Client: The target is a cytoplasmic protein, with this sequence: MSINKRWLTFVLSDDGSFDELIIKIELAFKHKLICIDDEGRYIASADLDEFSINVIDKVDRLSKLLCDEDYTLKITIYSEEYFNDEFEEYIKKILHKNGIQWKRCVWTPDKLAC

The starting minibinder is: QSFLENMTDEQAVDFLRSFDLTRTVRRYRKKGLSNEEIVARVLPRIMEEVDGLMDREEAEAIIERAVKVLERRQ

Structure prediction before any mutation:
């Protein structure tokens, strides 16, 4: 039986630097992020047991063609207890309280927002 | 099939974003791969993650749409 995972992804509208965003996320979730250089793109990550978070830089230092328009906050959820609107609202509340703005929130694979 | 008809272009792209594959699609296109070749490379990656959660045909349709949208945006 495979692990039942879901992804809750926020497309962020934060317009600060990646370093500034990392600080905001660290304060918001009360956890240090470990940043890696993924072939010219930074990814900052933390494992919070019931879910993990990844903050993905929009800037790619190798090519403009590889850049995104927006930062991404990707939450990987390992527990069915959190595959629900309550968890979504919990995360939204955390982001709002810490000044982290977003434009879209998407569930994958079972919930493609309409 | 009806949820695919109601899906927006942004939702299709966001599906790839959830697997951190938008950059991979852009890289393959920069290398000259066709949309069909890109889908063939990406689909197994996604099926590894969603095994048993999502129909392969459904995932393929979403990826095909997302790849076309990314092409138009470049």
């Amino acid at each position: 039986m495979s692990i039942n995972k879901r992804w809750l992804t926020f497309v962020l509208s934060d317009d600060g630097s990646f370093d500034e965003l990392i600080i905001k996320i660290e304060l918001a979730f009360k956890h240090k992020l470990i940043c890696i250089d993924d072939e010219g793109r930074y990814i900052a990550s933390a494992d919070l047991d019931e879910f993990s978070i990844n903050v993905i830089d929009k800037v790619d230092r190798l090519s403009k063609l590889l850049c995104d328009e927006d930062y991404t906050l990707k939450i990987t959820i390992y527990s069915e207890e959190y595959f629900n609107d309550e968890f979504e609202e919990y995360i939204k509340k955390i982001l709002h309280k810490n000044g982290i703005q977003w434009k879209r929130c998407v569930w994958t694979p079972d919930k493609l927002a309409c | 099939q009806s949820f695919l008809e109601n899906m927006t272009d942004e939702q299709a792209v966001d599906f790839l974003r959830s697997f951190d594959l938008t950059r991979t699609v852009r890289r393959y296109r920069k290398k000259g791969l066709s949309n069909e070749e890109i889908v063939a490379r990406v689909l197994p990656r996604i099926m590894e993650e969603v095994d048993g959660l999502m129909d392969r045909e459904e995932a393929e349709a979403i990826i095909e749409r997302a790849v076309k949208v990314l092409e138009r945006r470049q």

Consultant: All structures and binding effects here are predicted by computation, not measured.

Client: What do Ser18→Trp, Arg23→Tyr and Arg26→Leu do to the binder?

Consultant: Ser18 hydrogen-bonds to target Thr9 and Thr108, while Arg23 and Arg26 form salt bridges with target Asp60 and Asp68, respectively. Predicted affinity decreases sharply, and no reliable pose emerges. Crowding and lost charge pairs are plausible causes, but the substitutions can't be judged separately.

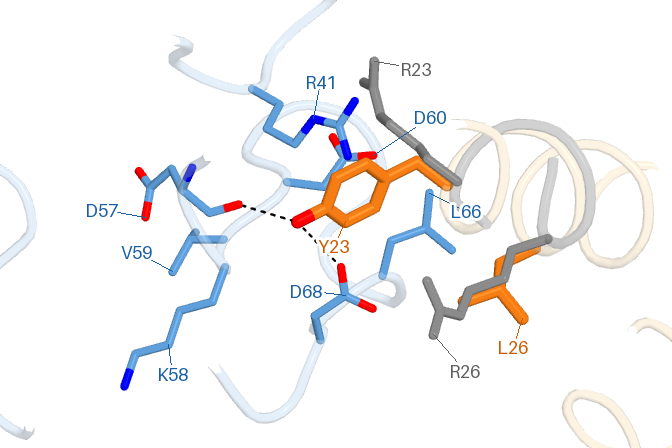
Arg23→Tyr and Arg26→Leu near target Asp60, Leu66 and Asp68, with old side chains gray, new ones orange and target residues blue. Throughout, dashed lines are the polar contacts of just the one model drawn; only those that persist from model to model count as bonds in the text.

Client: What about Met7→Gln with Glu49→Ile?

Consultant: Met7 has no lasting contact; Glu49 pairs with target Lys5 and rests against target Trp7. This mutant scores below the template, meaning the best design so far, here the starting one. Ile49 still meets Trp7 but cannot form the salt bridge, which may explain the loss.

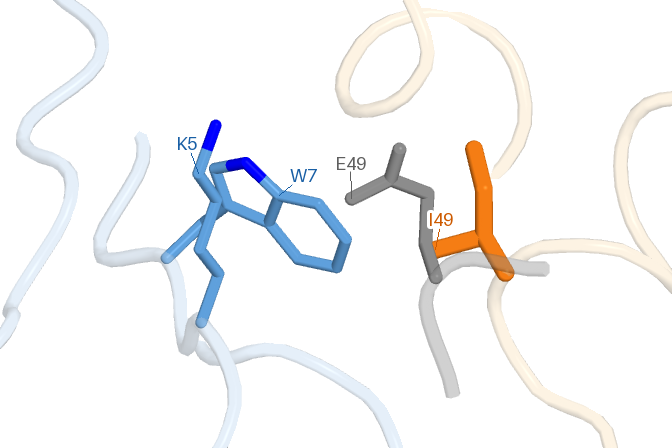
Glu49→Ile beside target Lys5 and Trp7.

Client: And Val50→Thr?

Consultant: Val50, in helix 3, lies against target Pro109. The modelled interaction gets weaker. Thr50 contacts target Trp7 instead, and its hydroxyl may suit these nonpolar surroundings less than valine's methyl.

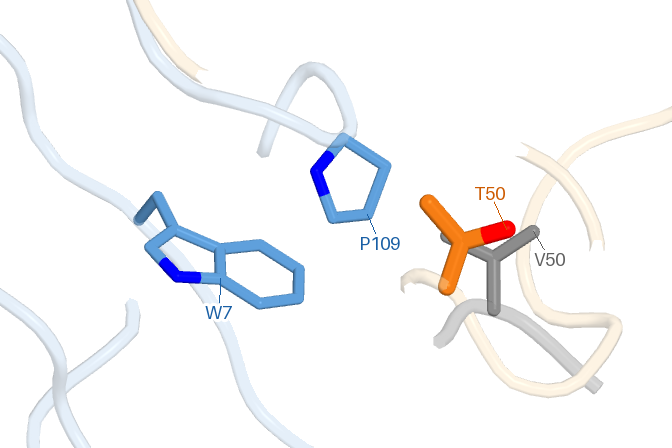
Val50→Thr with target Trp7 and Pro109.

Client: How do Gln11→Leu, Asp14→Tyr and Thr22→Asn fare together?

Consultant: Gln11 has no steady partner, Asp14 pairs with target Arg104 and touches target Val106, and Thr22 grazes target Asp68. The predicted loss is large, with no dependable placement of the binder. Removing Asp14's salt bridge is a possible contributor.

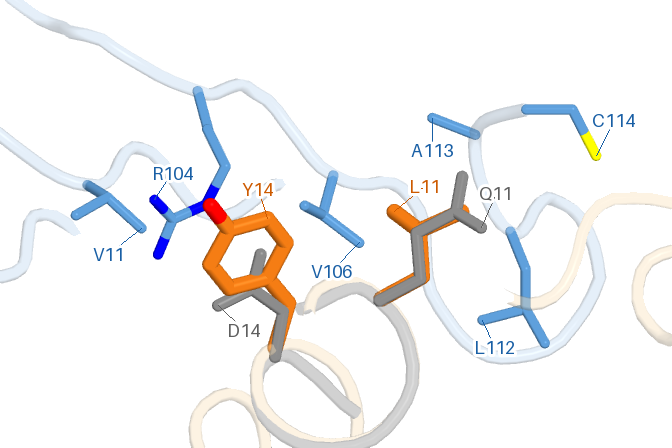
Asp14→Tyr and Gln11→Leu, overlaid on the template's pose, near target Arg104, Val106 and Leu112.

Client: What happens with Arg17→Tyr, Arg26→Tyr and Leu53→Glu?

Consultant: Arg17 contacts target Thr9, Val11 and Thr72; Arg26 meets target Leu66 and Asp68; Leu53 leans on target Pro109. The mutant scores far below the template. Its pose is uncertain, so contacts can't tell us which substitution matters.

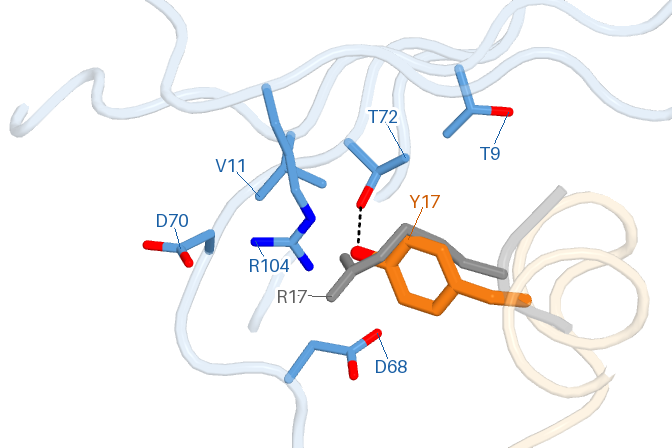
Arg17→Tyr near target Thr9, Val11 and Thr72.

Client: And Thr22→Val with Leu53→Gln?

Consultant: Thr22 only brushes target Asp68, and Leu53, in a loop, touches target Pro109. Predicted affinity increases, so both substitutions enter the template. Val22 has no steady contact, while Gln53 meets target Asn4 and hydrogen-bonds to the target's Arg6 and Lys5 backbone. These polar contacts may outweigh those that binder Arg17 loses, though neither substitution is tested alone.

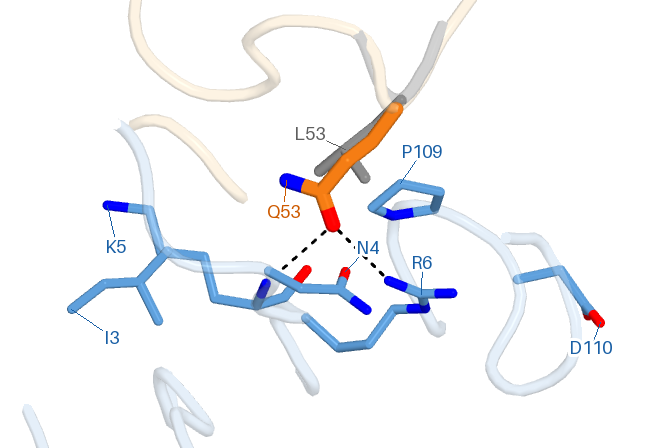
Leu53→Gln among target Asn4, Lys5, Arg6 and Pro109.

Client: What does Arg26→Tyr do alone?

Consultant: In this template, Arg26 hydrogen-bonds to the backbone of target Cys67. The mutant is expected to be a much weaker binder. Tyr26 lies against target Leu65 without that bond, suggesting that ring packing cannot replace arginine's polar contact.

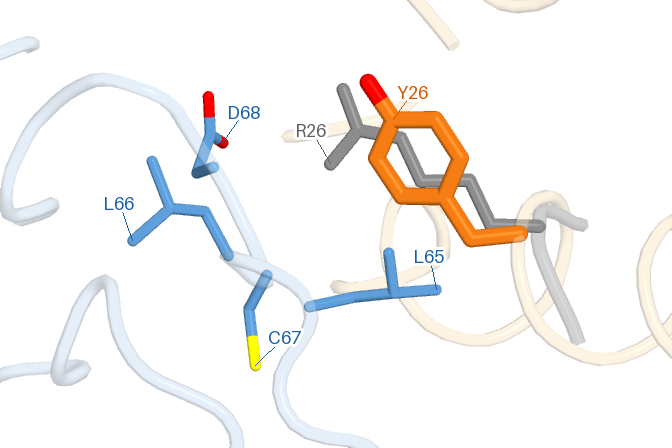
Arg26→Tyr beside target Leu65, Leu66, Cys67 and Asp68.

Client: How about Phe19→Gln, Glu49→Trp and Asp51→Glu?

Consultant: Phe19 sits against target Trp7 and Thr108, Glu49 engages target Lys5 and Trp7, and Asp51 touches target Ser2. Predicted affinity decreases greatly, leaving no trustworthy pose. Losing aromatic packing and a salt bridge together may be responsible.

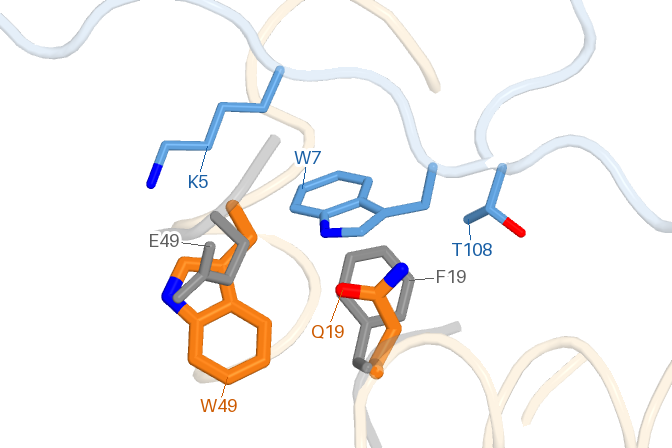
Phe19→Gln and Glu49→Trp near target Lys5, Trp7 and Thr108.

Client: What comes of Val50→Trp?

Consultant: Val50 now rests on target Trp7. There is a large predicted loss. Trp50 reaches target Trp7, Thr108 and Pro109, but binder Asp20 and Asp51 lose contact with target Ile56 and Ser2. The bulky ring probably shifts the binder.

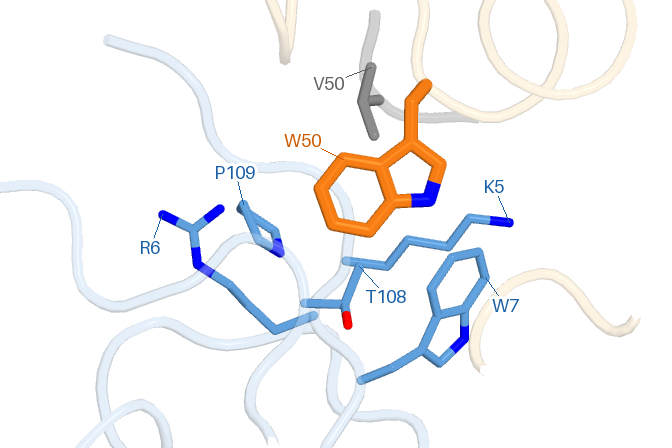
Val50→Trp with target Trp7, Thr108 and Pro109.

Client: And Glu49→Asn?

Consultant: Glu49 pairs with target Lys5 and touches target Trp7. The mutant scores below the template. Asn49, like isoleucine earlier, keeps the Trp7 contact without the salt bridge, so the negative charge seems to matter more than polarity alone.

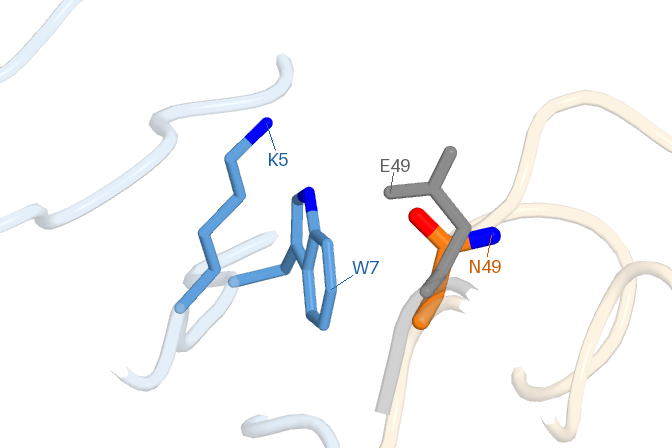
Glu49→Asn beside target Lys5 and Trp7.

Client: What about Ser18→Thr with Phe19→Asn?

Consultant: Both original residues contact target Trp7 and Thr108, and Ser18 hydrogen-bonds to target Thr9 and Thr108. The modelled interaction gets much weaker, with no convincing pose. An added methyl may crowd position 18, or the missing ring may leave a gap at 19.

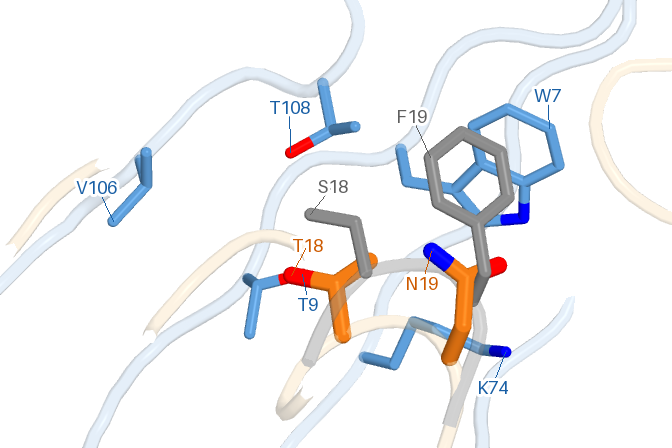
Ser18→Thr and Phe19→Asn near target Trp7, Thr9 and Thr108.

Client: How does Asp51→Asn fare?

Consultant: Asp51, in a loop, touches target Ser2. The result is a predicted gain, and Asn51 joins the template. It hydrogen-bonds to Ser2, perhaps because an amide can donate hydrogen bonds as well as accept them. Binder Val50 meanwhile loosens its contact with target Trp7.

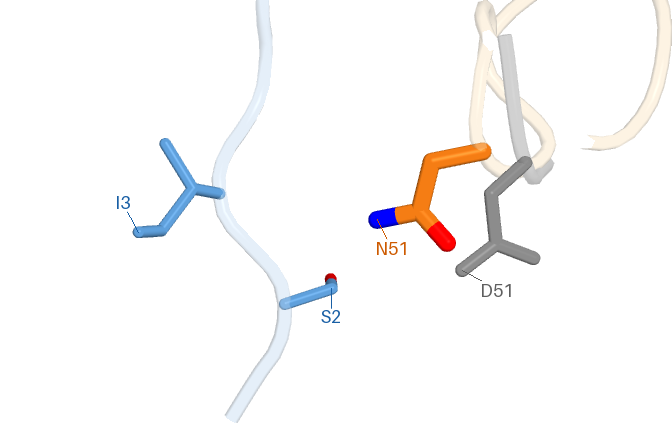
Asp51→Asn beside target Ser2 and Ile3.

Client: And Glu10→Asp, Glu58→Ile and Val69→Thr?

Consultant: Glu10 forms a salt bridge with target Arg104; the others, in helix 4, have no steady target contact. This mutant is expected to be a stronger binder, and all three substitutions carry forward. Asp10 keeps the bridge, Ile58 and Thr69 find no partners, and binder Arg26 gains a bridge to target Asp68. That may help, but the contacts don't reveal which substitution is responsible.

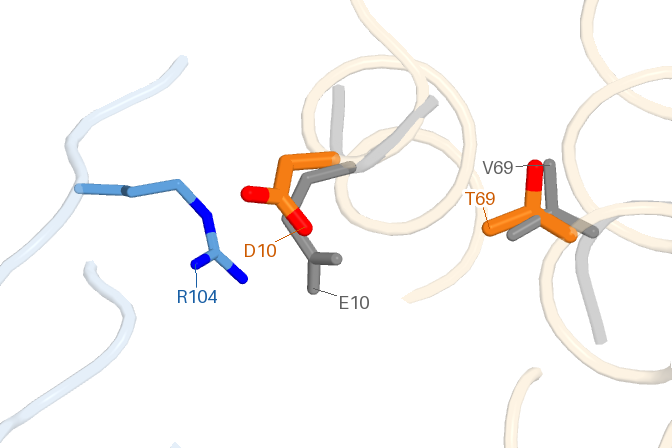
Glu10→Asp and Val69→Thr, shown with target Arg104.

Client: What does Phe19→Val do?

Consultant: Phe19 lies against target Trp7 and Thr108. Predicted affinity decreases steeply. Val19 only grazes target Trp7 and Lys74, and binder Arg26 and Glu49 lose their salt bridges. Being hydrophobic is apparently insufficient without the ring's reach.

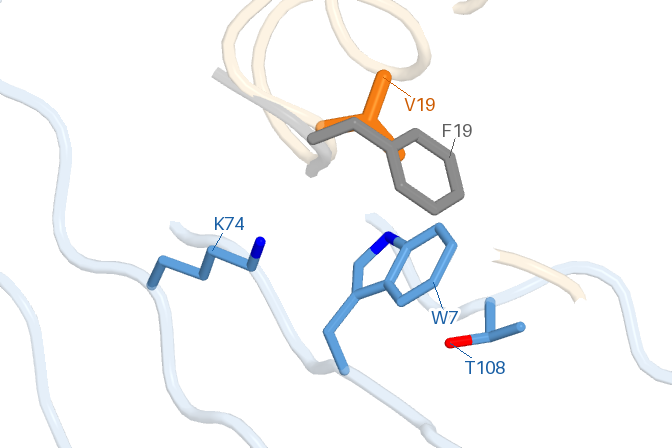
Phe19→Val near target Trp7, Lys74 and Thr108.

Client: What about Val50→Trp on the current template?

Consultant: Here Val50 scarcely reaches target Trp7. The mutant scores far below the template. Trp50 contacts target Thr108 and Pro109, while binder Ser18 loses its hydrogen bonds to target Thr9 and Thr108. Again, added bulk seems to disturb contacts elsewhere.

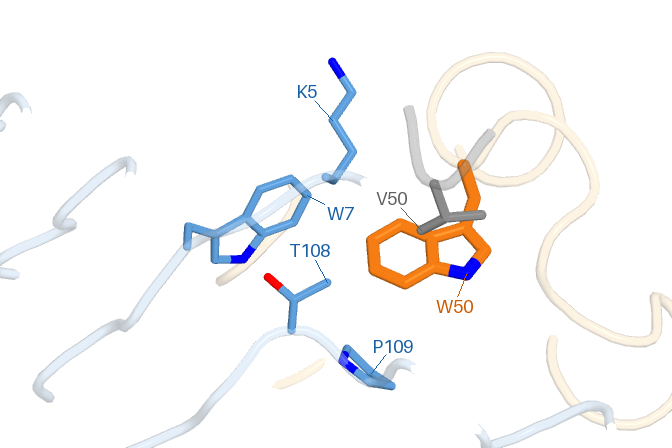
Val50→Trp among target Lys5, Trp7, Thr108 and Pro109.

Client: And Arg26→Val?

Consultant: Arg26 touches target Leu66, hydrogen-bonds to the target's Cys67 backbone and pairs with target Asp68. The modelled interaction gets far weaker. Val26 merely brushes target Leu65, probably because a short, uncharged side chain offers neither the reach nor the chemistry for those contacts.

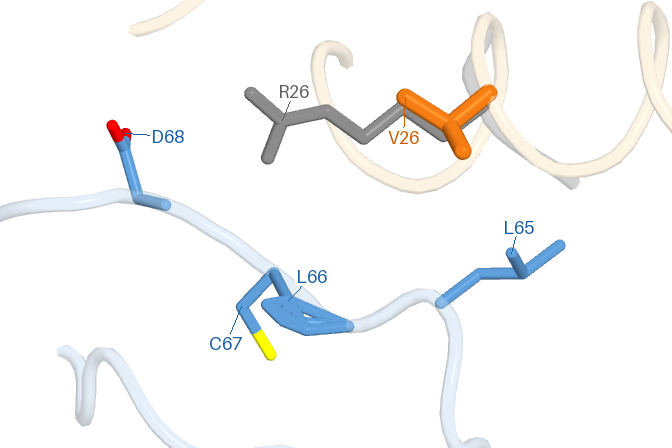
Arg26→Val beside target Leu65, Leu66, Cys67 and Asp68.

Client: How does Val22→Ile fare?

Consultant: Val22, in helix 2, has no lasting target contact. Predicted affinity decreases. Ile22 grazes target Asp68, which loses its salt bridge with binder Arg26. The extra methyl may disturb that pairing, and new packing by binder Arg17 apparently doesn't compensate.

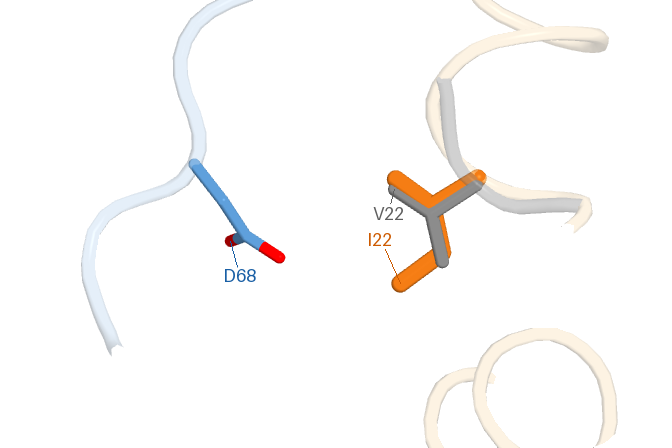
Val22→Ile next to target Asp68.

Client: Which design is best overall?

Consultant: The one carrying Glu10→Asp, Thr22→Val, Asp51→Asn, Leu53→Gln, Glu58→Ile and Val69→Thr. It scores far above the start, with a confidently predicted interface. Its sequence is: QSFLENMTDDQAVDFLRSFDLVRTVRRYRKKGLSNEEIVARVLPRIMEEVNGQMDREIAEAIIERAVKTLERRQ

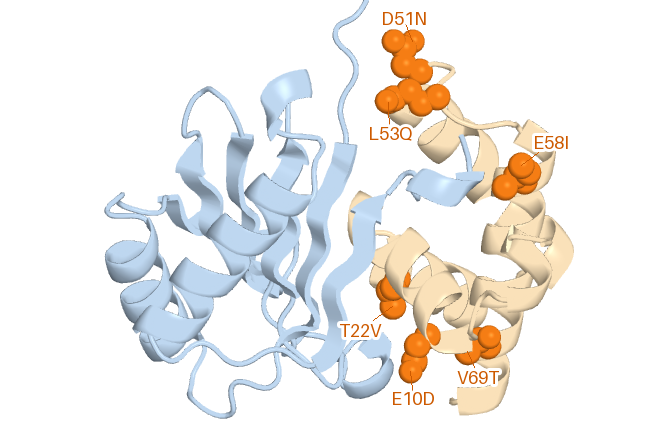
The final complex, with the target pale blue, the binder pale orange and side chains that differ from the start as orange spheres.

Client: So what does this target want from a binder?

Consultant: In helix 1, the predictions favor an aromatic Phe19 against target Trp7 and Thr108. The best design also has a small, hydrogen-bonding Ser18 and acidic residues at 10 and 14 facing target Arg104, although those positions change only in combinations.

In helix 2, they favor a long, positive Arg26 beside target Leu66, Cys67 and Asp68. Binder Arg23 also pairs with acidic target residues, but its contribution is never isolated. Farther along, they favor a negative Glu49 for target Lys5 and neutral amides in the following loop: Asn51 for target Ser2, and probably Gln53 for the target's Lys5 backbone.

They argue against shrinking Phe19, removing the charge at 26 or 49, enlarging Val22 to isoleucine, or replacing Val50 with threonine or tryptophan. Extra packing is not expected to help when it comes at the expense of contacts already in place.